# A helical minibinder against a mosquito phosphatase

The target is the low molecular weight phosphotyrosine protein phosphatase of the Culex pipiens complex: MLVLFVCFANTCRSPMAEAVLNHLQSMKQLNWTVDSAGTSDMNAGRSPNPHTLAVLREHGLGSSHVSRQVRVEDFSNFDYILAMDENNLSYLKRIAPEGCRAKVELLGEYRMDELDKIVVDPYGQGIEAYRRCYNQISLFCQNFIDQKVQKLSEEGDL

The starting binder has 65 residues: SPDEDRDFEEFMREERELARQARALRRIEAAGEMTPEDEEEFDRVYFEQPAAMARWHEKLRRRHQ

Computed backbone of the complex, before any changes:
Amino acid sequence: MLVLFVCFANTCRSPMAEAVLNHLQSMKQLNWTVDSAGTSDMNAGRSPNPHTLAVLREHGLGSSHVSRQVRVEDFSNFDYILAMDENNLSYLKRIAPEGCRAKVELLGEYRMDELDKIVVDPYGQGIEAYRRCYNQISLFCQNFIDQKVQKLSEEGDL
Amino acid sequence: SPDEDRDFEEFMREERELARQARALRRIEAAGEMTPEDEEEFDRVYFEQPAAMARWHEKLRRRHQ
């Protein structure tokens, strides 16, 4: 399956989600493609935020992602495009080609409990804001992958 | 609708200009020439983009009341 995470600048939230889901799918041996992008090109060509990298490292993860803007081709190339917040989602739905293949959703639609489904932009805040993002992202990504694996089992394709 | 398309195009013009300004500040940063005033300007530019988005959403909301 091909999954694209999208936030505003592609340096804080979406590279974090990319690293988490890529780890989860690798542990399950699913051979998925996971990428991330931003609604803006303001940070194009840059590495993830140092706090994002620090939080990933706390969990034994890393990222070599290079920031990029969402392209129209992404709507044909990905099965899921998962937004971090409502601003990201509104932008994506506005630019999505009519009848595009990709399913454009909030990542937080995969919450299970009373967690806030919005992954708030941590930019300009301390590392604790990034840890809160990681907690949300990791739980939502786990629920996303579990739901898709369950669906494959029900179809007999595991 | 033509009105909704015009609103989105206006938002996109604001977004592109703010992104251009942010990239210019990133080039100053890469050159090691960033001042405290430049850092404040980058944060201003960063947070103006959510504000532009909110204005576009408000126009959409009013059109669908």
């Amino acid at each position: 399956m091909l999954v694209l995470f999208v936030c505003f600048a592609n340096t804080c939230r979406s590279p974090m989600a990319e690293a988490v889901l890529n780890h989860l799918q690798s542990m399950k041996q699913l051979n998925w493609t996971v990428d991330s992008a931003g609604t803006s090109d303001m940070n194009a060509g840059r590495s993830p935020n140092p706090h994002t990298l620090a939080v990933l490292r706390e969990h034994g993860l890393g990222s070599s992602h290079v920031s990029r803007q969402v392209r129209v081709e992404d709507f044909s190339n990905f099965d899921y495009i998962l937004a971090m917040d409502e601003n990201n989602l509104s932008y994506l739905k506005r630019i999505a080609p009519e009848g595009c293949r990709a399913k454009v959703e909030l990542l937080g639609e995969y919450r299970m409990d009373e967690l806030d489904k919005i992954v708030v932009d941590p930019y300009g805040q301390g590392i604790e804001a990034y840890r809160r993002c990681y907690n949300q992202i990791s739980l939502f990504c786990q629920n996303f992958i579990d739901q898709k694996v369950q669906k494959l089992s029900e179809e007999g394709d595991l | 609708s033509p009105d909704e398309d015009r609103d989105f195009e206006e938002f996109m013009r604001e977004e592109r200009e703010l992104a251009r300004q942010a990239r210019a500040l990133r080039r100053i940063e890469a050159a090691g020439e960033m001042t405290p005033e430049d850092e404040e300007e980058f944060d201003r530019v960063y947070f103006e983009q959510p504000a532009a988005m909110a204005r576009w959403h408000e126009k959409l909301r009013r059109r669908h009341q």

The site combines target loops bearing F8, M42 and Y123 with a helical stretch bearing N87, S90 and Y91. Two binder helices cover it, and the first forms salt bridges to target D41, R46 and R94. All structures and binding effects here are computed predictions, not measurements.

Each mutant is compared with the parent, the best design so far. Residues belong to the binder unless marked as the target's.

## 1. E15M, A52V and H64N

This mutant is predicted to bind less strongly than the parent. In helix 1, methionine gives up the hydrogen bond from E15 to target S40 and only grazes target F8. Positions 52 and 64 make no steady contact, so E15M is the likeliest cause, though it is not isolated.

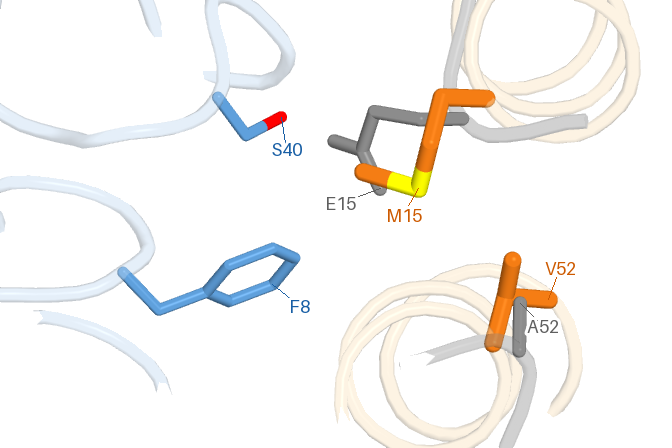
E15M and A52V, with target F8 and S40; old side chains are gray, new ones orange and target residues blue. Only one of the repeated predictions is pictured each time, with dashes for its possible hydrogen bonds; the text goes by what most predictions agree on, which may be fewer bonds.

## 2. A19L

The A19L change seems to hurt predicted binding badly. A19, in helix 1, rests against target M42, whereas the leucine mutant cannot be placed reliably. This parent may lack room for a larger side chain.

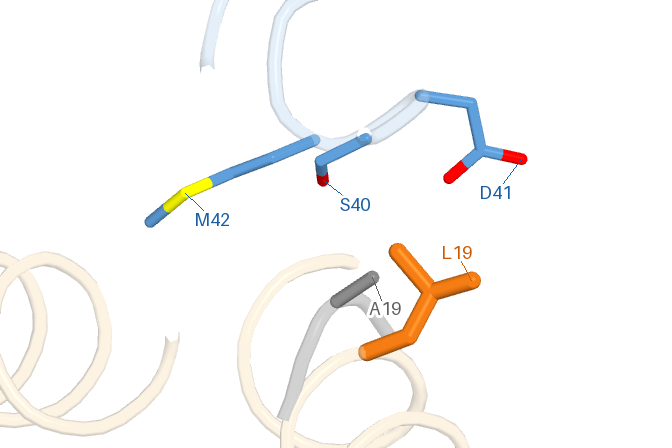
A19L, with target S40, D41 and M42.

## 3. A19G

With A19G, modeled binding holds about steady, and the parent is kept. Positions 19 and 23 lose their packing against target M42, while Q49 gains a hydrogen bond to target S40. The alanine methyl appears dispensable, or its loss is offset.

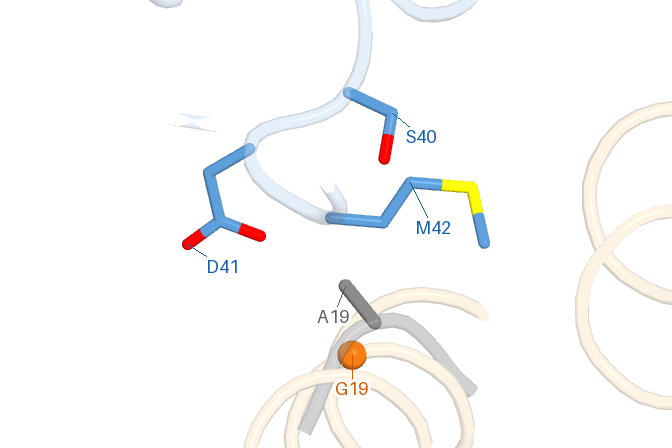
A19G, with target S40, D41 and M42.

## 4. H57K

Predicted affinity improves with H57K, which becomes the parent. In helix 2, histidine hydrogen-bonds to target S90; lysine lies against that serine and bonds to target N87 instead. Its flexible reach may suit this polar patch in the present pose.

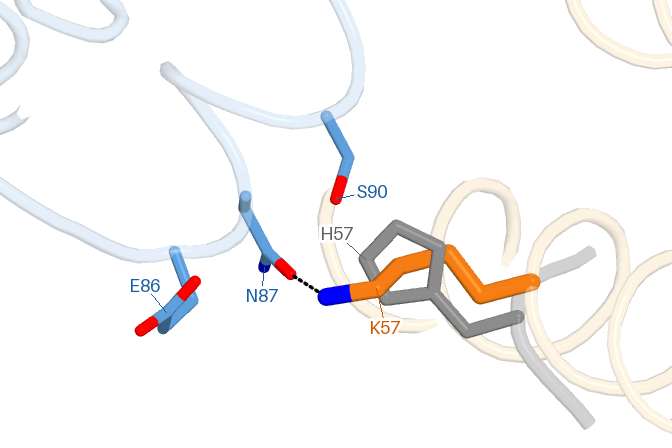
H57K, with target E86, N87 and S90.

## 5. Q49M

The Q49M mutant is predicted to bind more strongly and is carried forward. Glutamine, in helix 2, contacts target F8, and methionine reaches target M42 as well. A flexible nonpolar chain plausibly fits between these hydrophobic residues better than an amide, which is costly to strip of water.

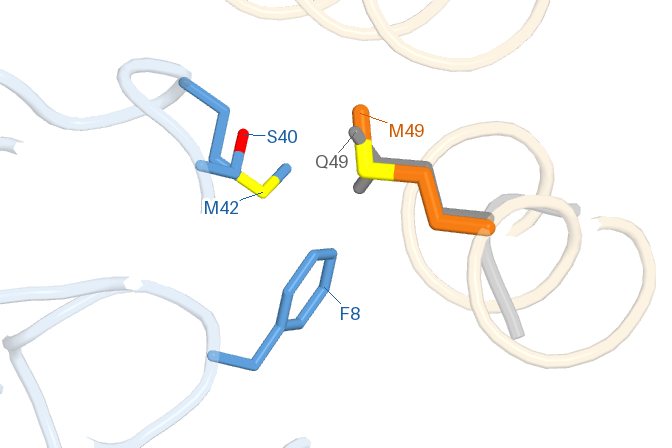
Q49M, with target F8, S40 and M42.

## 6. E15D

E15D appears to do great harm to modeled binding. Glutamate touches and hydrogen-bonds to target S40, but the mutant yields no trustworthy pose. Aspartate, one methylene shorter, may fall short of a contact that this parent relies on.

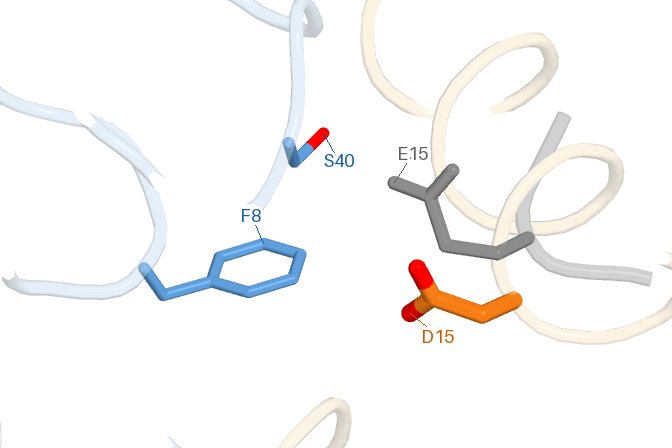
E15D, with target F8 and S40.

## 7. F42Y

With F42Y, computed binding deteriorates. The helix 2 ring stays against target M42 and Y123 and adds a hydrogen bond to target N43. R26 gains contacts too, but M12, E15 and A19 lose their packing against target Y91, S40 and M42, respectively. These helix 1 losses may outweigh the gains.

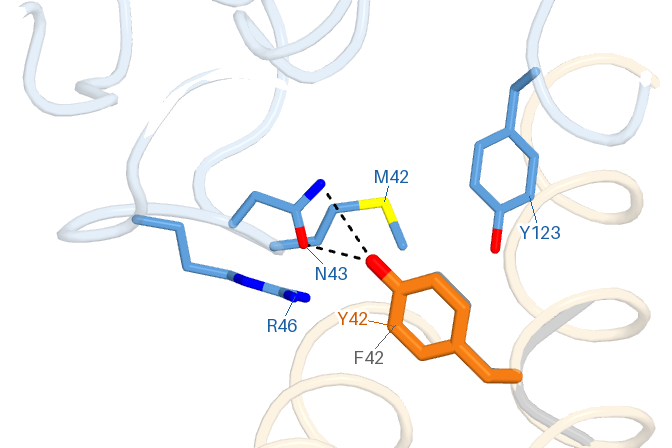
F42Y, with target M42, N43, R46 and Y123.

## 8. E15K, E29D and D43N

Predicted affinity declines steeply for this combination. D29 keeps the salt bridge to target R46, and N43 the hydrogen bond to target Y123. K15 leaves target S40 for target Y91 and the backbone of target T39, while M12, A19 and M49 lose packing. The charge reversal may shift the binder, but its share of the effect is unknown.

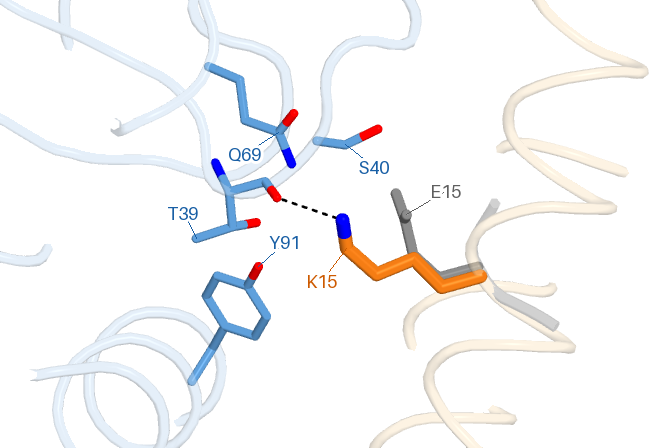
E15K, with target T39, S40, Q69 and Y91.

## 9. D5L

The D5L mutant is expected to bind less strongly than the parent. D5, early in helix 1, forms a salt bridge with target R94, which leucine merely brushes. The lost charge pairing probably accounts for the decline.

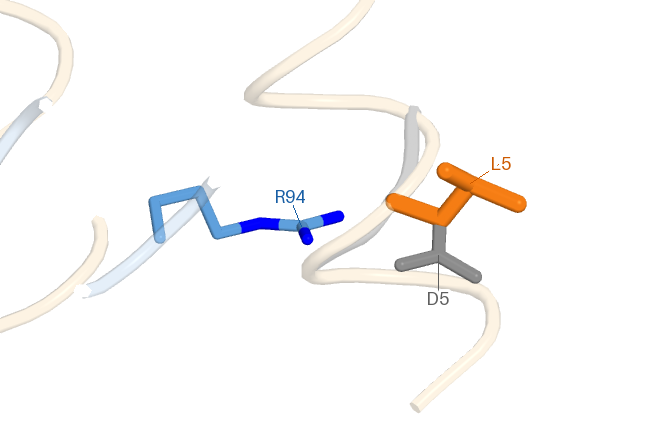
D5L, with target R94.

## 10. F42Y, P50K and K57H

Together these substitutions seem to help predicted binding, and all three enter the parent. Y42 leaves target Y123 and hydrogen-bonds to target N43, R46 and the M42 backbone. P50 scarcely meets target N87, whereas K50 lies against target F8 and forms a salt bridge with target D121. Restored H57 trades lysine's bond to target N87 for one to target S90.

F42Y alone was unfavorable, and K57H undoes an earlier gain, which suggests that K50 or cooperation among the three is responsible. M12, E15 and A19 again lose packing, so the interface may now lean more on helix 2.

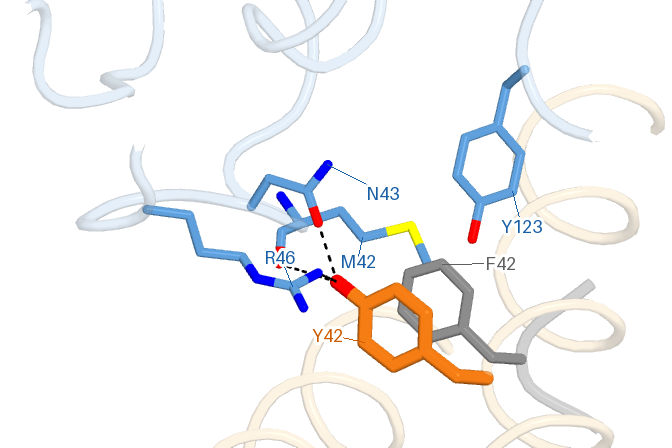
F42Y, with target M42, N43, R46 and Y123.

## 11. A19L

With A19L in this parent, modeled binding improves, and leucine is retained. Alanine now only skims target D41, while leucine reaches target M42. The substitution that fared so poorly before apparently fills a gap opened by the intervening changes.

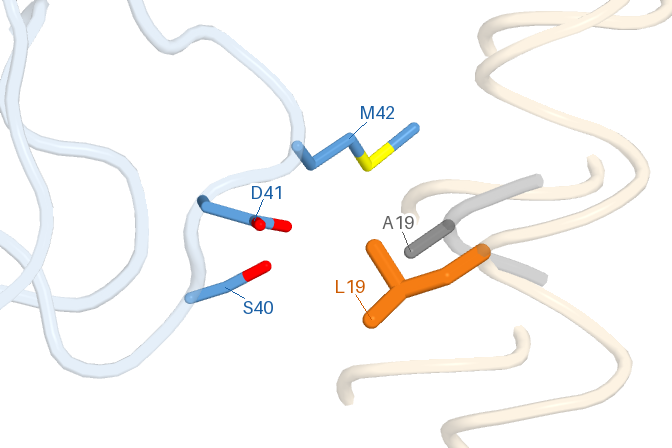
A19L, with target S40, D41 and M42.

## 12. E15D

Predicted affinity shows no real departure with E15D, and the parent stands. E15 now makes only glancing contact with target T39 and S40, and aspartate makes no steady contact. With the hydrogen bond already gone, shortening presumably costs little.

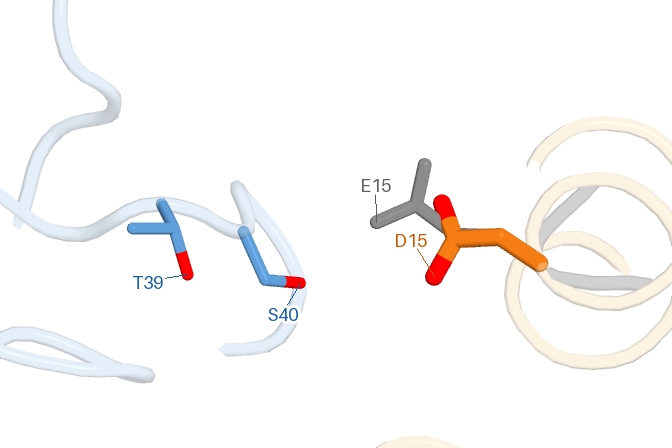
E15D, with target T39 and S40.

## 13. E29R

The E29R mutant is predicted to bind less strongly. Late in helix 1, a salt bridge to target R46 gives way to two neighboring positive charges, and R26 loses its hydrogen bond to the backbone of target A44. Packing gained here and elsewhere seems insufficient to offset the reversal.

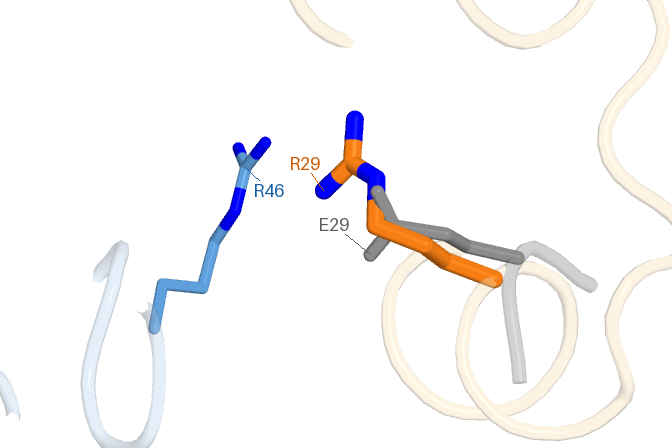
E29R, with target R46.

## 14. E15Q

E15Q seems to do little to computed binding and is not adopted. Glutamine exchanges faint contact with target T39 and S40 for equally faint contact with target F8. The negative charge appears unnecessary in this parent.

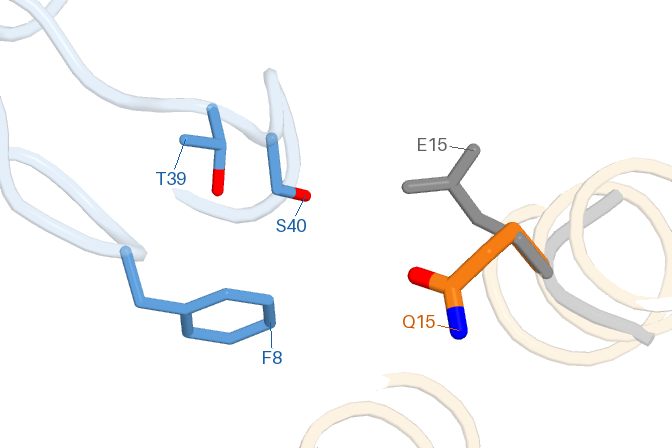
E15Q, with target F8, T39 and S40.

## 15. E29V, Y46N and A54Q

With these three, modeled binding deteriorates sharply. Y46, in helix 2, nestles among target F8, M42 and Y123 and hydrogen-bonds to target D121; the small asparagine keeps almost none of this. V29 forfeits the salt bridge to target R46, while Q54 gains a hydrogen bond to target N87. Losing the ring probably matters greatly, though the effects cannot be separated.

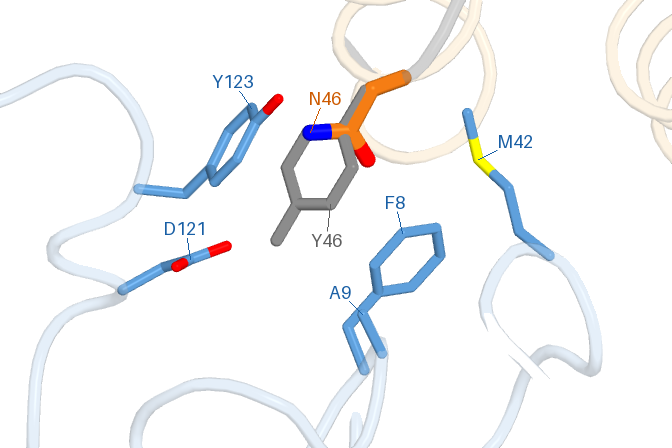
Y46N, with target F8, A9, M42, D121 and Y123.

## 16. F11W

Expected affinity is essentially unchanged by F11W, so phenylalanine stays. Either ring reaches from helix 1 to target Y91, suggesting that the smaller one already supplies the useful surface.

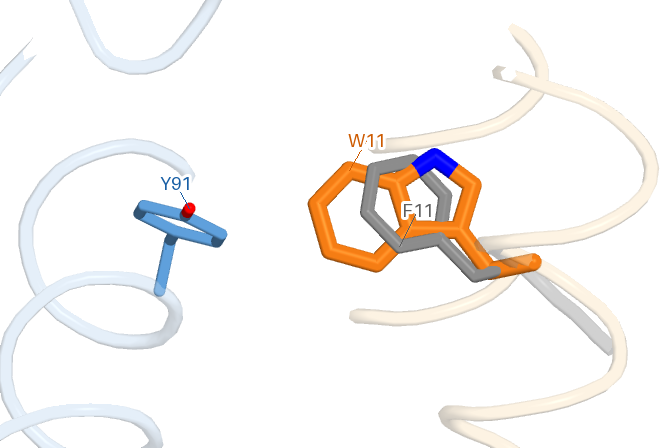
F11W, with target Y91.

## 17. D43M

The D43M mutant is predicted to bind about as strongly as the parent, which is kept. In helix 2, methionine loses the hydrogen bond to target Y123 but still leans on that residue. The bond may be worth little, or nonpolar contact may replace it.

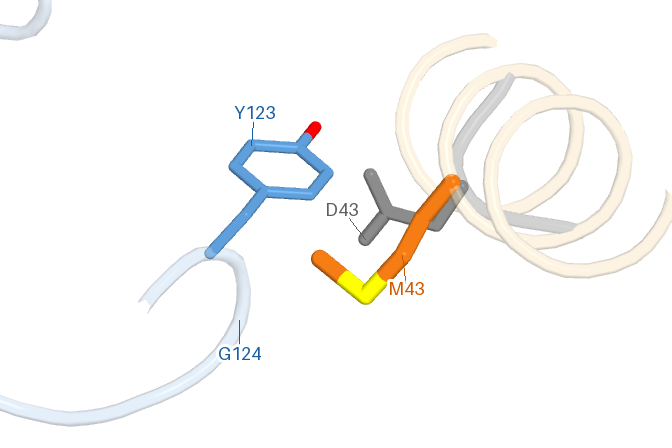
D43M, with target Y123 and G124.

## 18. F8S, R23K and R26P

These helix 1 changes seem to damage predicted binding severely. Serine loses the packing of binder F8 against target Y91 and R94, while K23 preserves the salt bridge to target D41. P26 loses arginine's hydrogen bonds to the backbone of target M42 and A44, and E29 parts from target R46. Proline may also distort the helix, but no single cause is isolated.

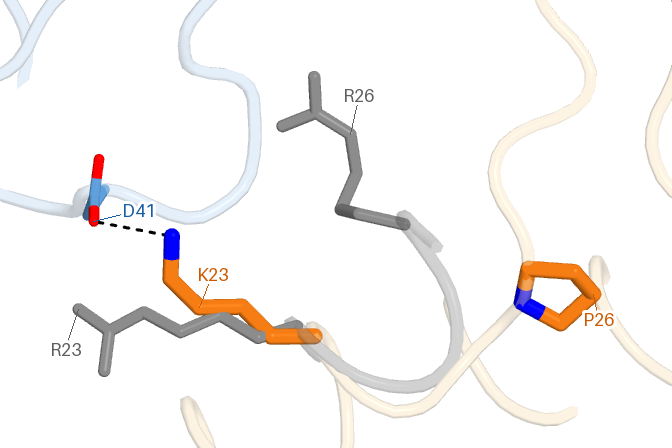
R26P and R23K, with target D41 and the old binder laid onto the new pose.

## What the target wants

The best design, mutant 11, carries A19L, F42Y, Q49M and P50K. Its interface is modeled with confidence, and it is predicted to bind far better than the start.

Its sequence is: SPDEDRDFEEFMREERELLRQARALRRIEAAGEMTPEDEEEYDRVYFEMKAAMARWHEKLRRRHQ

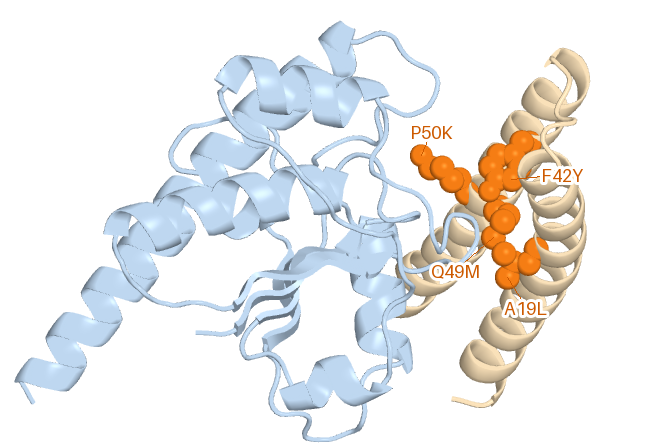
The final complex, with the target pale blue, the binder pale orange and side chains that differ from the start as orange spheres.

The predictions favor nonpolar cover for target F8 and M42, supplied by L19, M49 and the ring of Y46. They favor a hydrogen-bonding tyrosine at 42 in the company of H57 and a lysine at 50 that pairs with target D121. Acidic side chains are preferred at 5 and 29, opposite target R94 and R46. The best design also keeps aromatic rings at 8, 11 and 56 against target Y91, a positive charge at 23, and R26 bonded to the target's loop backbone.

The models disfavor breaking the salt bridges at 5 and 29, as well as combinations that remove interface rings or put proline in helix 1. Position 43 tolerates methionine. Positions 15 and 19 depend on context: glutamate at 15 seems to matter only while it bonds to target S40, and leucine at 19 is favored only after helix 2 has been remodeled.